# Side-chain swaps in a minibinder against CzcA

The target is the heavy metal resistance protein CzcA from a Nitrososphaeria archaeon, possibly a single domain of it.

Target sequence: MSCVIVDHRESRSSVPFLLKEMGIRVEFKFLEIGDYIISPEIAVERKTLQDFVSSLFDGRLFNQIQNLTSCYHSSFLLIEGEYKNLEESVENPKAVYGALVSLLLNYRVNLINVPSEKETAFVLSSLAHQFSRKPAHSIKHAKRGDFFDQQVYLVSALPFVGKTIATRLLEAFGSPKDVFLASVDELADIKGVGKKRARQIRLMLDTSWKNRIKYFENIDK

Starting binder: MSDFEKVEKAYRKAEKLAEEAPGSDEHKEAQIEDKSVVKKVIKKAGGKLEKFLTELFELTGGNIDNLRYSLMFKFNDEEFEEIDKVINKIEAKL

A model of the two together, with the target as the first chain:
Amino acid sequence: MSCVIVDHRESRSSVPFLLKEMGIRVEFKFLEIGDYIISPEIAVERKTLQDFVSSLFDGRLFNQIQNLTSCYHSSFLLIEGEYKNLEESVENPKAVYGALVSLLLNYRVNLINVPSEKETAFVLSSLAHQFSRKPAHSIKHAKRGDFFDQQVYLVSALPFVGKTIATRLLEAFGSPKDVFLASVDELADIKGVGKKRARQIRLMLDTSWKNRIKYFENIDK
Amino acid sequence: MSDFEKVEKAYRKAEKLAEEAPGSDEHKEAQIEDKSVVKKVIKKAGGKLEKFLTELFELTGGNIDNLRYSLMFKFNDEEFEEIDKVINKIEAKL
Repeated sequence: MSCVIVDHRESRSSVPFLLKEMGIRVEFKFLEIGDYIISPEIAVERKTLQDFVSSLFDGRLFNQIQNLTSCYHSSFLLIEGEYKNLEESVENPKAVYGALVSLLLNYRVNLINVPSEKETAFVLSSLAHQFSRKPAHSIKHAKRGDFFDQQVYLVSALPFVGKTIATRLLEAFGSPKDVFLASVDELADIKGVGKKRARQIRLMLDTSWKNRIKYFENIDK
Repeated sequence: MSDFEKVEKAYRKAEKLAEEAPGSDEHKEAQIEDKSVVKKVIKKAGGKLEKFLTELFELTGGNIDNLRYSLMFKFNDEEFEEIDKVINKIEAKL
């Protein structure tokens, strides 16, 4: 049975009750970031449309979402409500759509829009159910484990490197720093890496960030 | 009290109410006051507009999108046109 951690302030809504009716175990905690924690990797910020508009009005929205995405690999902004009343209540309703576009383009956040708390519960239940079937993989979640789990997650951010290979690399080289400094030949000697993967690792580590600007200039032509 | 200090006070009040009593009449009133103070300061800023918007950028968490879209929300298209030019100038310096 899946468990969802719920921020205490969400007890004011019907959503935790609806989750329990659907067979989801609910545990309440004070959460600094996120309203619903589905797993160490998946979090949901729930906003009624009114709350979304208020946070946009107050200039708080984008920092809230940036904080969410910095803590969780799969971050969801769930907006509850219908947009038709926005044009009646604001001087420039296109700012709402501009903000949504910016969130989707520039922030690593997934957007789900539902009409009510009932559908919020459906979404949360589905996330809990689908995630429990799949192994988790996230750089961000390394920051929540012990120190050595964080080292494994740091190394596993390398291309073609999962937890198993990251652990082998750490055992062979002793530290993430020494893994990142290892040559193609040294990396290739590690079981599961080989020359092709070792070259991809070195390419990621050695490519200058300055080339990012040239890359985008060439794409635009 | 400086113009920016008035804005900061109104912002912090609305921020506190957004956390403690979201959607309440007090929260809505604080939002109206914040909008009024911000609009007055921006309209009289003249050559100080960039300085004020830079201070507001920092107040709202150092996020250019918070600055841009919150102000776009508070002003009509005609009013926002000059503001957006200055926001773009600030953004280019980041």

All structures and outcomes here are model predictions, and none comes from an experiment.

Candidate 1. K28->E + K74->L + E79->L scores far below the starting binder, which remains the reference, the best design so far and the base for each new candidate. The model cannot place this variant reliably. Binder K74 lies against target F57 and hydrogen-bonds to its backbone, a bond that a leucine side chain cannot make. Binder K28 and E79 have no stable contacts to lose.

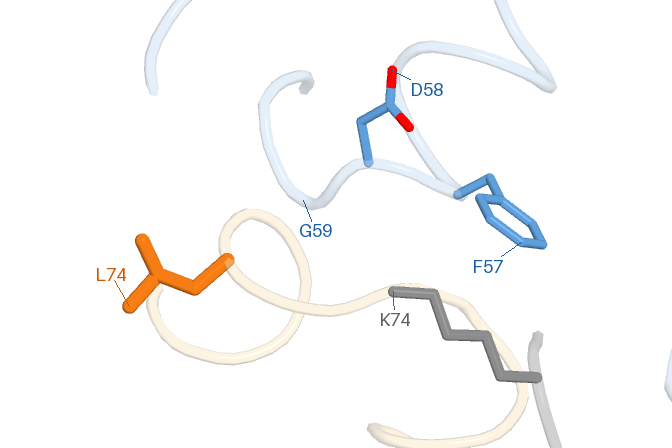
K74->L on the reference pose near target F57, D58 and G59, with the old side chain gray, the new one orange and target residues blue. These views use one predicted model apiece and draw its polar contacts as dashes; some don't hold up in repeat predictions, and the text doesn't count them.

Candidate 2. With Y11->L + E19->Q + P22->I, computed binding goes down sharply, again without a trustworthy pose. Binder Y11 only grazes target D58, G59 and R60, while E19 and P22 make no lasting contact. The contacts do not explain the loss, though replacing a loop proline could alter the binder's own shape.

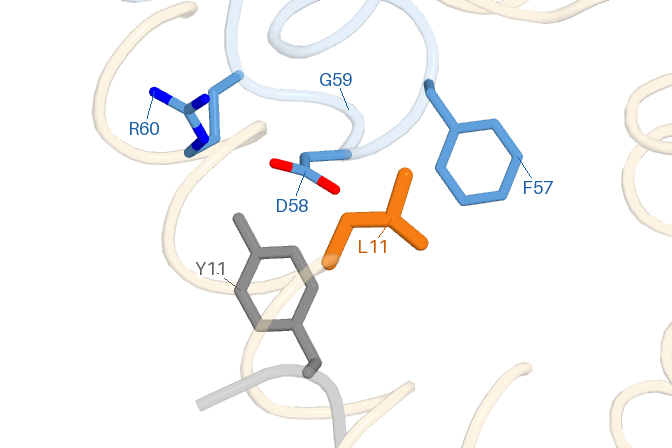
Y11->L on the reference pose, beside target F57, D58, G59 and R60.

Candidate 3. Q31->W + F73->M + E79->L is predicted to be damaging. On the binder's second helix, tryptophan 31 keeps the glutamine's hydrogen bond to target D58 but not the one to S54, and nearby binder H27 loses its own bond to D58. On the fourth helix, methionine 73 covers most of the phenylalanine's hydrophobic patch but misses target V53. Leucine 79 stays out of the interface.

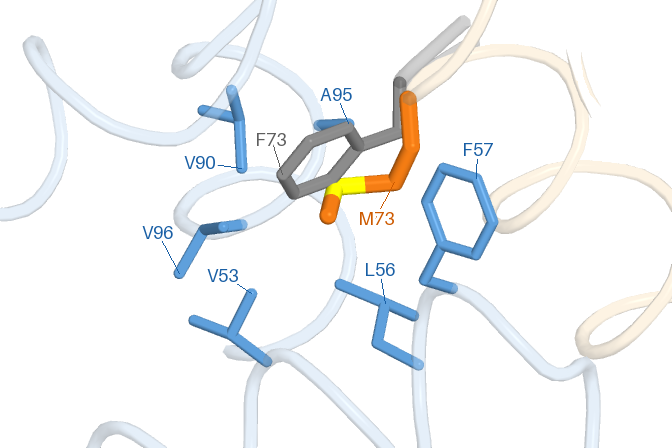
F73->M among target V53, L56, F57, V90, A95 and V96, with the old binder laid onto the new pose.

Candidate 4. Y11->T + A14->P + F73->L comes out behind in the prediction. Binder L73 still meets target L56, F57, V90 and A95 but no longer reaches V53 or V96. Threonine 11 gives up a faint contact, and proline 14 lands within the binder's first helix, where it may disrupt backbone hydrogen bonding.

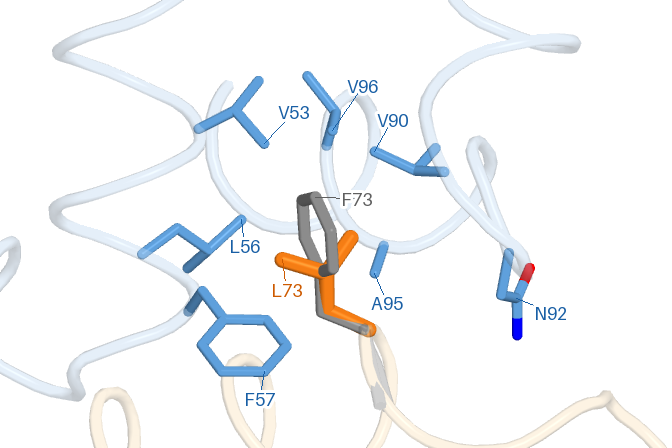
F73->L with target V53, L56, F57, V90, N92, A95 and V96.

Candidate 5. E19->W + N66->T + Y69->T brings a large predicted loss. Binder N66 uses its amide to bond with the backbone of target G59, L61 and F62 and with target N63, whereas threonine merely rests on G59. At binder position 69, threonine touches target L56 and F62 but leaves G98, A99 and S102, which the ring covers. Both replacements are probably too short for these jobs. Tryptophan 19 finds no partner.

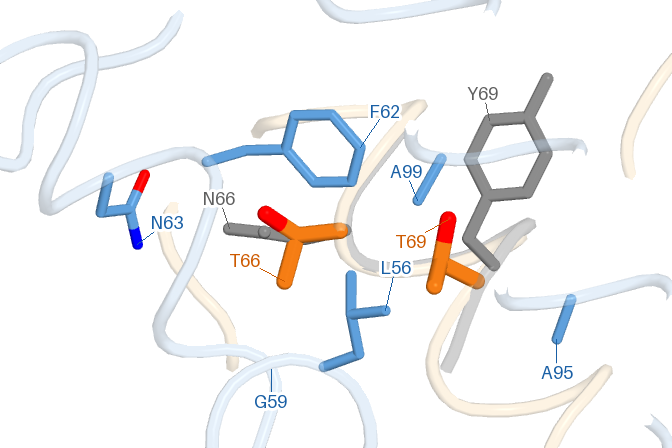
Y69->T and N66->T near target L56, G59, F62, N63, A95 and A99, with the old binder laid onto the new pose.

Candidate 6. For D65->M + S70->G + F75->W, computed binding falls steeply and the placement is uncertain. Binder D65 hydrogen-bonds to target S102 and Y107, and methionine is a poor substitute for its carboxylate. Binder S70 and F75 only skim the target, although glycine could also loosen the fourth helix.

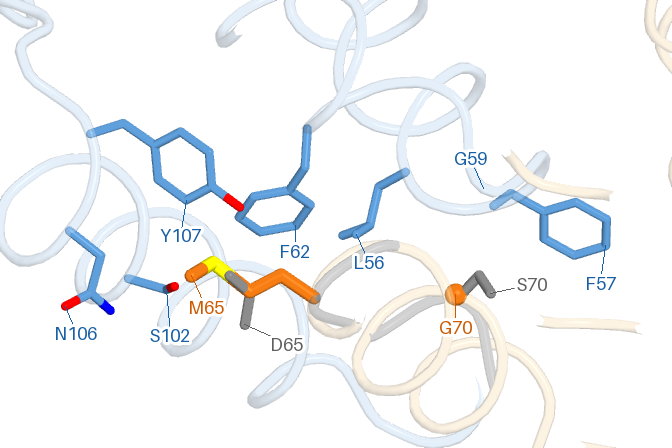
D65->M and S70->G on the reference pose, near target L56, F57, G59, F62, S102 and Y107.

Candidate 7. K35->I + M72->T + N76->R scores well below the reference. Binder I35 stays on target F57 but cannot keep the lysine's salt bridge to E91. Threonine 72 retains the backbone bond to target N92 and contact with A95, while losing K94. Arginine 76 only brushes target E91, so its charge offers little in return.

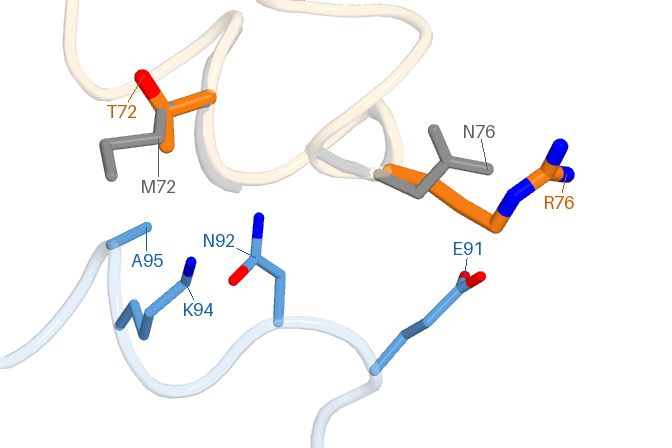
M72->T and N76->R beside target E91, N92, K94 and A95.

Candidate 8. G61->L + M72->N + F75->Y is predicted to be very damaging. Binder N72 and the backbone of Y75 add hydrogen bonds to target N92, but position 72 leaves target K94. In the binder loop before the fourth helix, leucine 61 replaces the glycine's backbone bond to target N63 with simple contact. This loop may need a conformation that glycine adopts most easily.

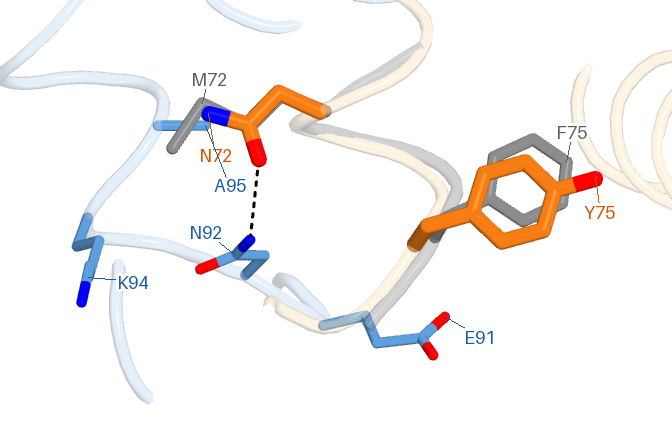
M72->N and F75->Y beside target E91, N92, K94 and A95.

Candidate 9. Computed binding goes far down with E19->R + Q31->E + D65->M. Binder E31 keeps a hydrogen bond to target S54 but puts a negative charge beside D58. Binder D34 now sits near that same acid, and H27 loses its bond to it, so repulsion is a plausible cause. Methionine 65 also keeps only target F62, giving up S102 and Y107, while arginine 19 makes no stable contact.

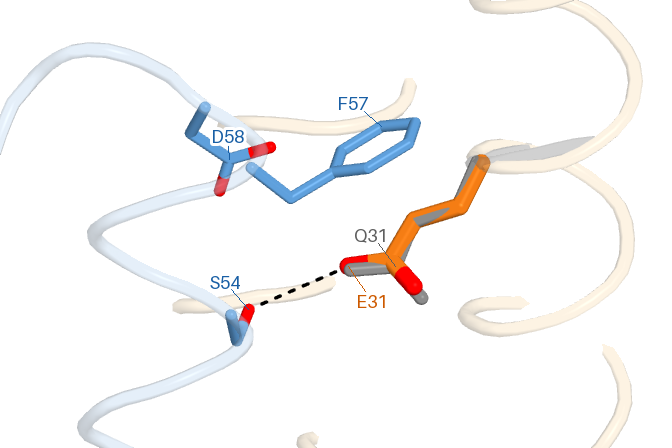
Q31->E near target S54, F57 and D58, with the old binder laid onto the new pose.

Candidate 10. Y69->T + K74->S + D77->E falls far behind in the prediction, with no dependable binding geometry. The binder loses the ring at 69 and the long side chain at 74 that reaches target F57. Glutamate preserves the charge of binder D77, but whether its salt bridge to target K94 survives cannot be judged.

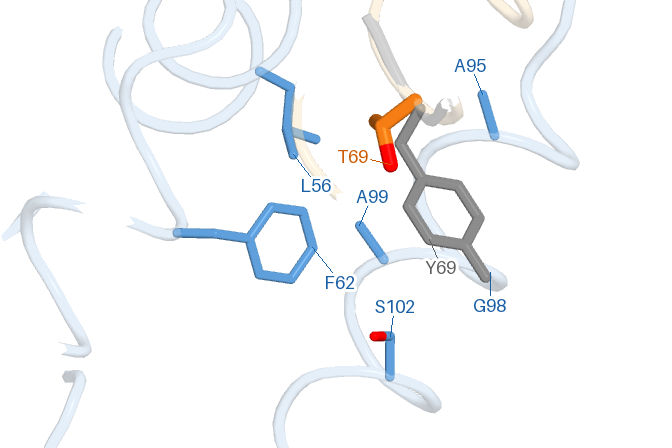
Y69->T with target L56, F62, A95, G98, A99 and S102.

Candidate 11. Q31->N + G61->F + N63->L gives a heavy predicted loss and an unresolved pose. In the reference, binder G61 bonds to target N63, and binder N63 bonds to target Y107. Hydrophobic replacements may upset this polar loop. Asparagine 31 also has less reach toward target S54 and D58 than glutamine.

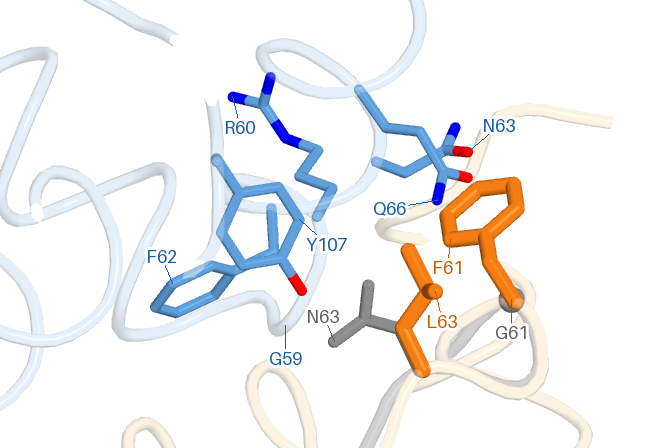
N63->L and G61->F near target G59, R60, F62, N63, Q66 and Y107.

Candidate 12. A14->V + Q31->M + F75->G scores far lower than the reference. Binder V14 and M31 both touch target F57, and G75 bonds through its backbone to N92. However, the binder shifts, and hydrogen bonds disappear from position 31 and from binder H27, D65 and K74. The new contacts seem to come at the expense of the wider fit.

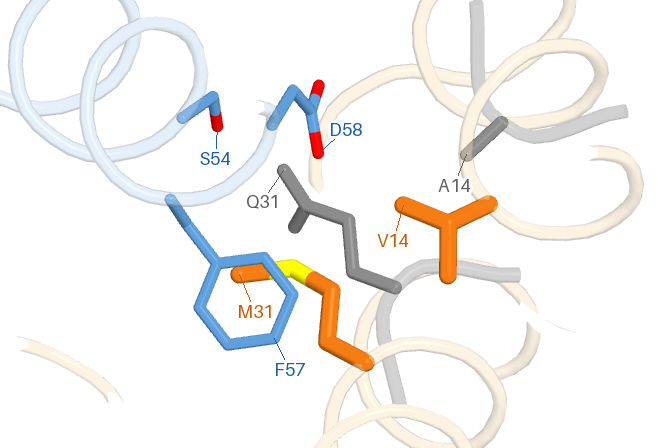
Q31->M and A14->V beside target S54, F57 and D58.

Candidate 13. D34->Y + Y69->F + F73->S is predicted to be advantageous and becomes the reference. Binder F69 covers the same target F62, G98, A99 and S102 as the tyrosine, so the hydroxyl appears dispensable. Tyrosine 34 only grazes target D58, but removes a negative charge from its vicinity. Surprisingly, serine 73 gives up extensive hydrophobic packing, while binder S70 gains a hydrogen bond to the backbone of target F57 and M72 loses its bond to N92. A small residue may let the helix settle differently, but the contacts do not clearly explain the gain, and no swap can be credited alone.

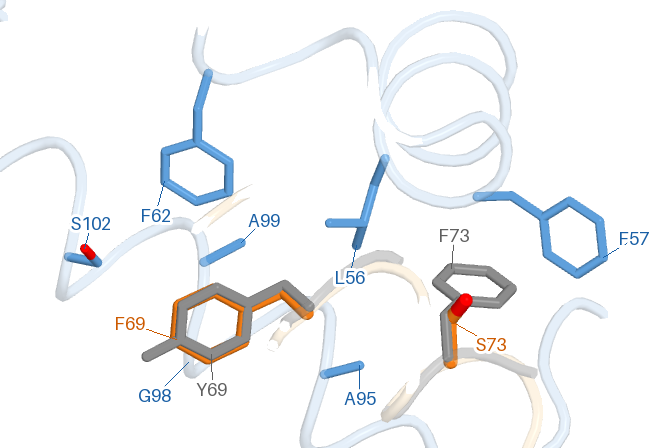
Y69->F and F73->S with target L56, F57, F62, A95, G98, A99 and S102.

Candidate 14. G61->L + D65->S + F69->Q comes out far behind the new reference in the prediction. Binder L61 again loses the backbone bond to target N63, serine 65 fails to reach S102 and Y107, and binder N66 loses its bond to target L61. Glutamine 69 gains a bond to the backbone of target A99, but probably covers this largely nonpolar surface less well than a ring.

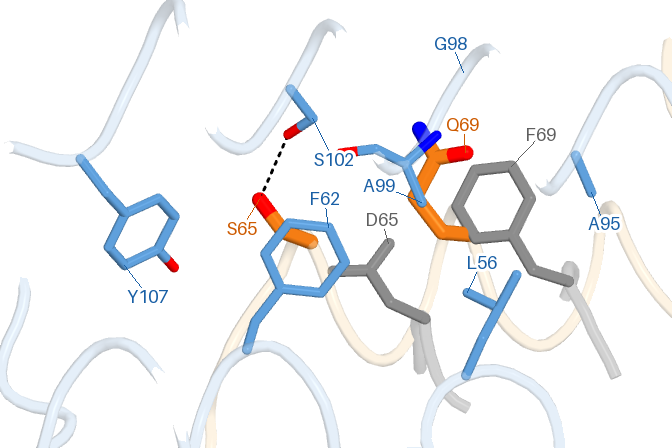
F69->Q and D65->S near target L56, F62, A95, G98, A99, S102 and Y107.

Candidate 15. A large predicted loss follows H27->L + S70->L + F75->Y. Binder L27 cannot make the histidine's hydrogen bond to target D58 and only skims S54. Leucine 70 trades a bond to the backbone of target F57 for packing against F57 and G59, while binder Q31 and K74 lose their packing on F57, perhaps through crowding. Backbone bonds gained from binder M72 and Y75 to target N92 evidently do not compensate.

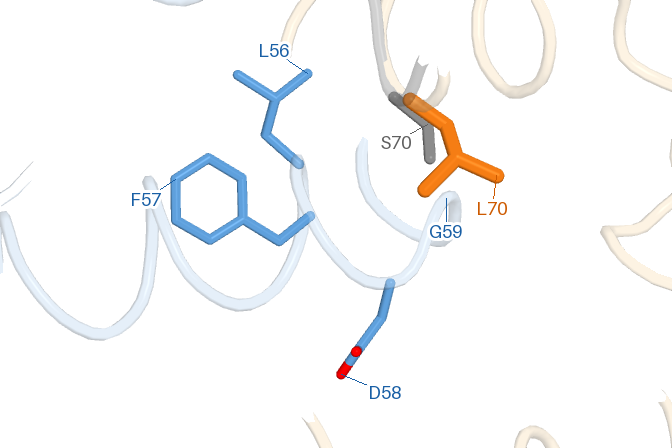
S70->L beside target L56, F57, D58 and G59.

Candidate 16. With K28->L + Q31->A + K35->L, computed binding goes up, and all three swaps are carried forward. They line one face of the binder's second helix, and each now rests on target F57, with L28 also meeting Q50 and A31 meeting S54. Binder G23 and D25 gain hydrogen bonds to target Q50, and A18 reaches R60. The price includes the polar contacts of Q31 and K35, and the bonds from binder S70 and K74 to the backbone of target F57. A small alanine between two leucines plausibly lets the helix close around that ring.

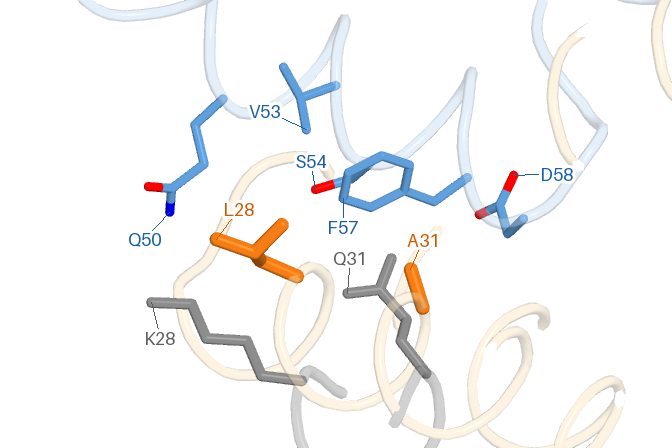
Q31->A and K28->L with target Q50, V53, S54, F57 and D58.

Candidate 17. A18->L + L28->A + L35->E scores far below the updated reference. Binder A28 no longer reaches target Q50 or F57, E35 hardly meets F57, and the bonds from binder G23 and D25 to Q50 vanish. Leucine 18 touches target R60 just as alanine does. This supports the value of the two leucines together, without separating them.

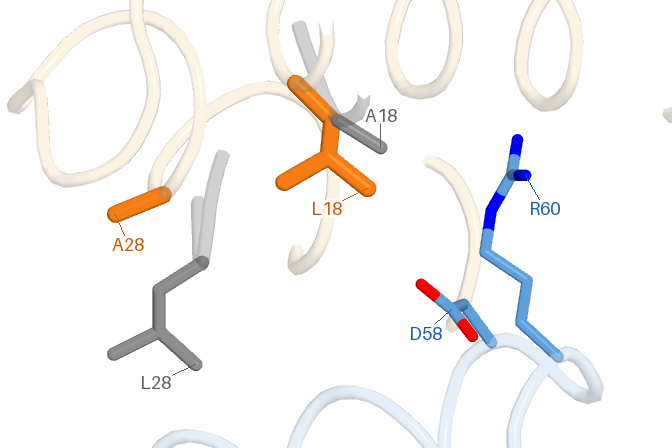
L28->A and A18->L with target D58 and R60, the old binder laid onto the new pose.

Candidate 18. T60->S + S70->E + M72->A comes out behind in the prediction. Binder E70 gives up the serine's packing on target F57 and brings a negative charge toward D58. Alanine 72 keeps the backbone bond to target N92 but is apparently too short to reach A95. Binder position 60, on the third helix, is marginal to the interface either way.

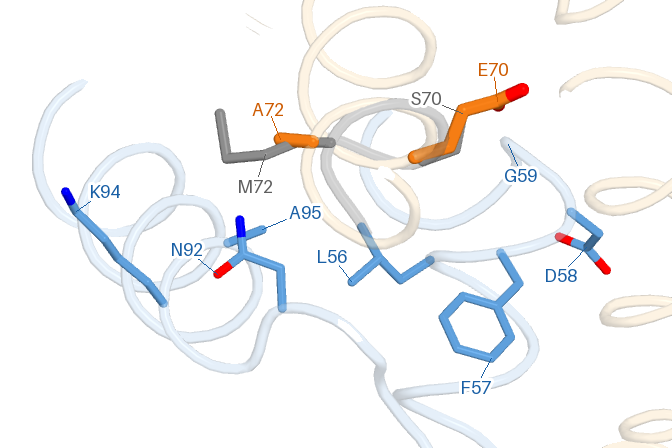
S70->E and M72->A near target L56, F57, D58, G59, N92, K94 and A95.

The best design is candidate 16, which carries K28->L + Q31->A + D34->Y + K35->L + Y69->F + F73->S. Its computed binding is far above that of the starting binder, and its interface is modelled with confidence.

Final binder: MSDFEKVEKAYRKAEKLAEEAPGSDEHLEAAIEYLSVVKKVIKKAGGKLEKFLTELFELTGGNIDNLRFSLMSKFNDEEFEEIDKVINKIEAKL

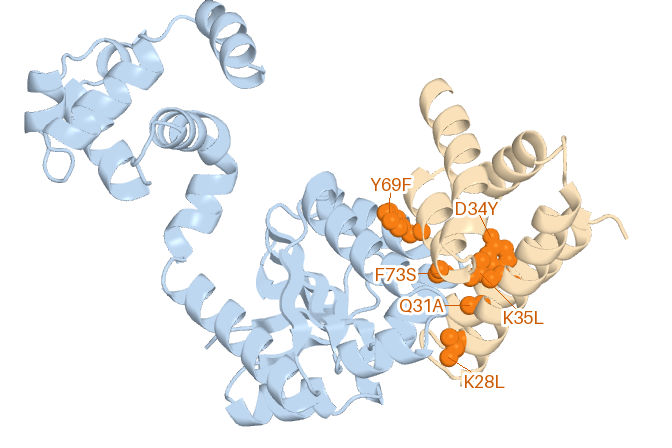
The final complex, with the target pale blue, the binder pale orange and side chains that differ from the start as orange spheres.

The predictions favor a binder that surrounds target F57 with close packing, supplied here by L28, A31, I32, Y34 and L35 on the second helix and the small S70 and S73 on the fourth. They also favor an aromatic ring at binder position 69, lying across target F62, G98, A99 and S102, and a long nonpolar side chain at 72 against A95.

Around this core, the favored design keeps specific polar partners. Binder N66 bonds to the backbone of target G59, L61 and F62, binder G61 to target N63, binder N63 and D65 to target Y107, and binder H27 to target D58. At the edges, binder residues 23 to 25 engage target Q50, while binder K74 and D77 form salt bridges with target E91 and K94.

The predictions disfavor extra negative charge near target D58, larger residues at binder positions 31, 61 and 70, loss of the ring at 69, and replacement of H27, D65 or N66. Because every candidate combines several swaps, these preferences are inferred from patterns, and no single swap's effect is isolated.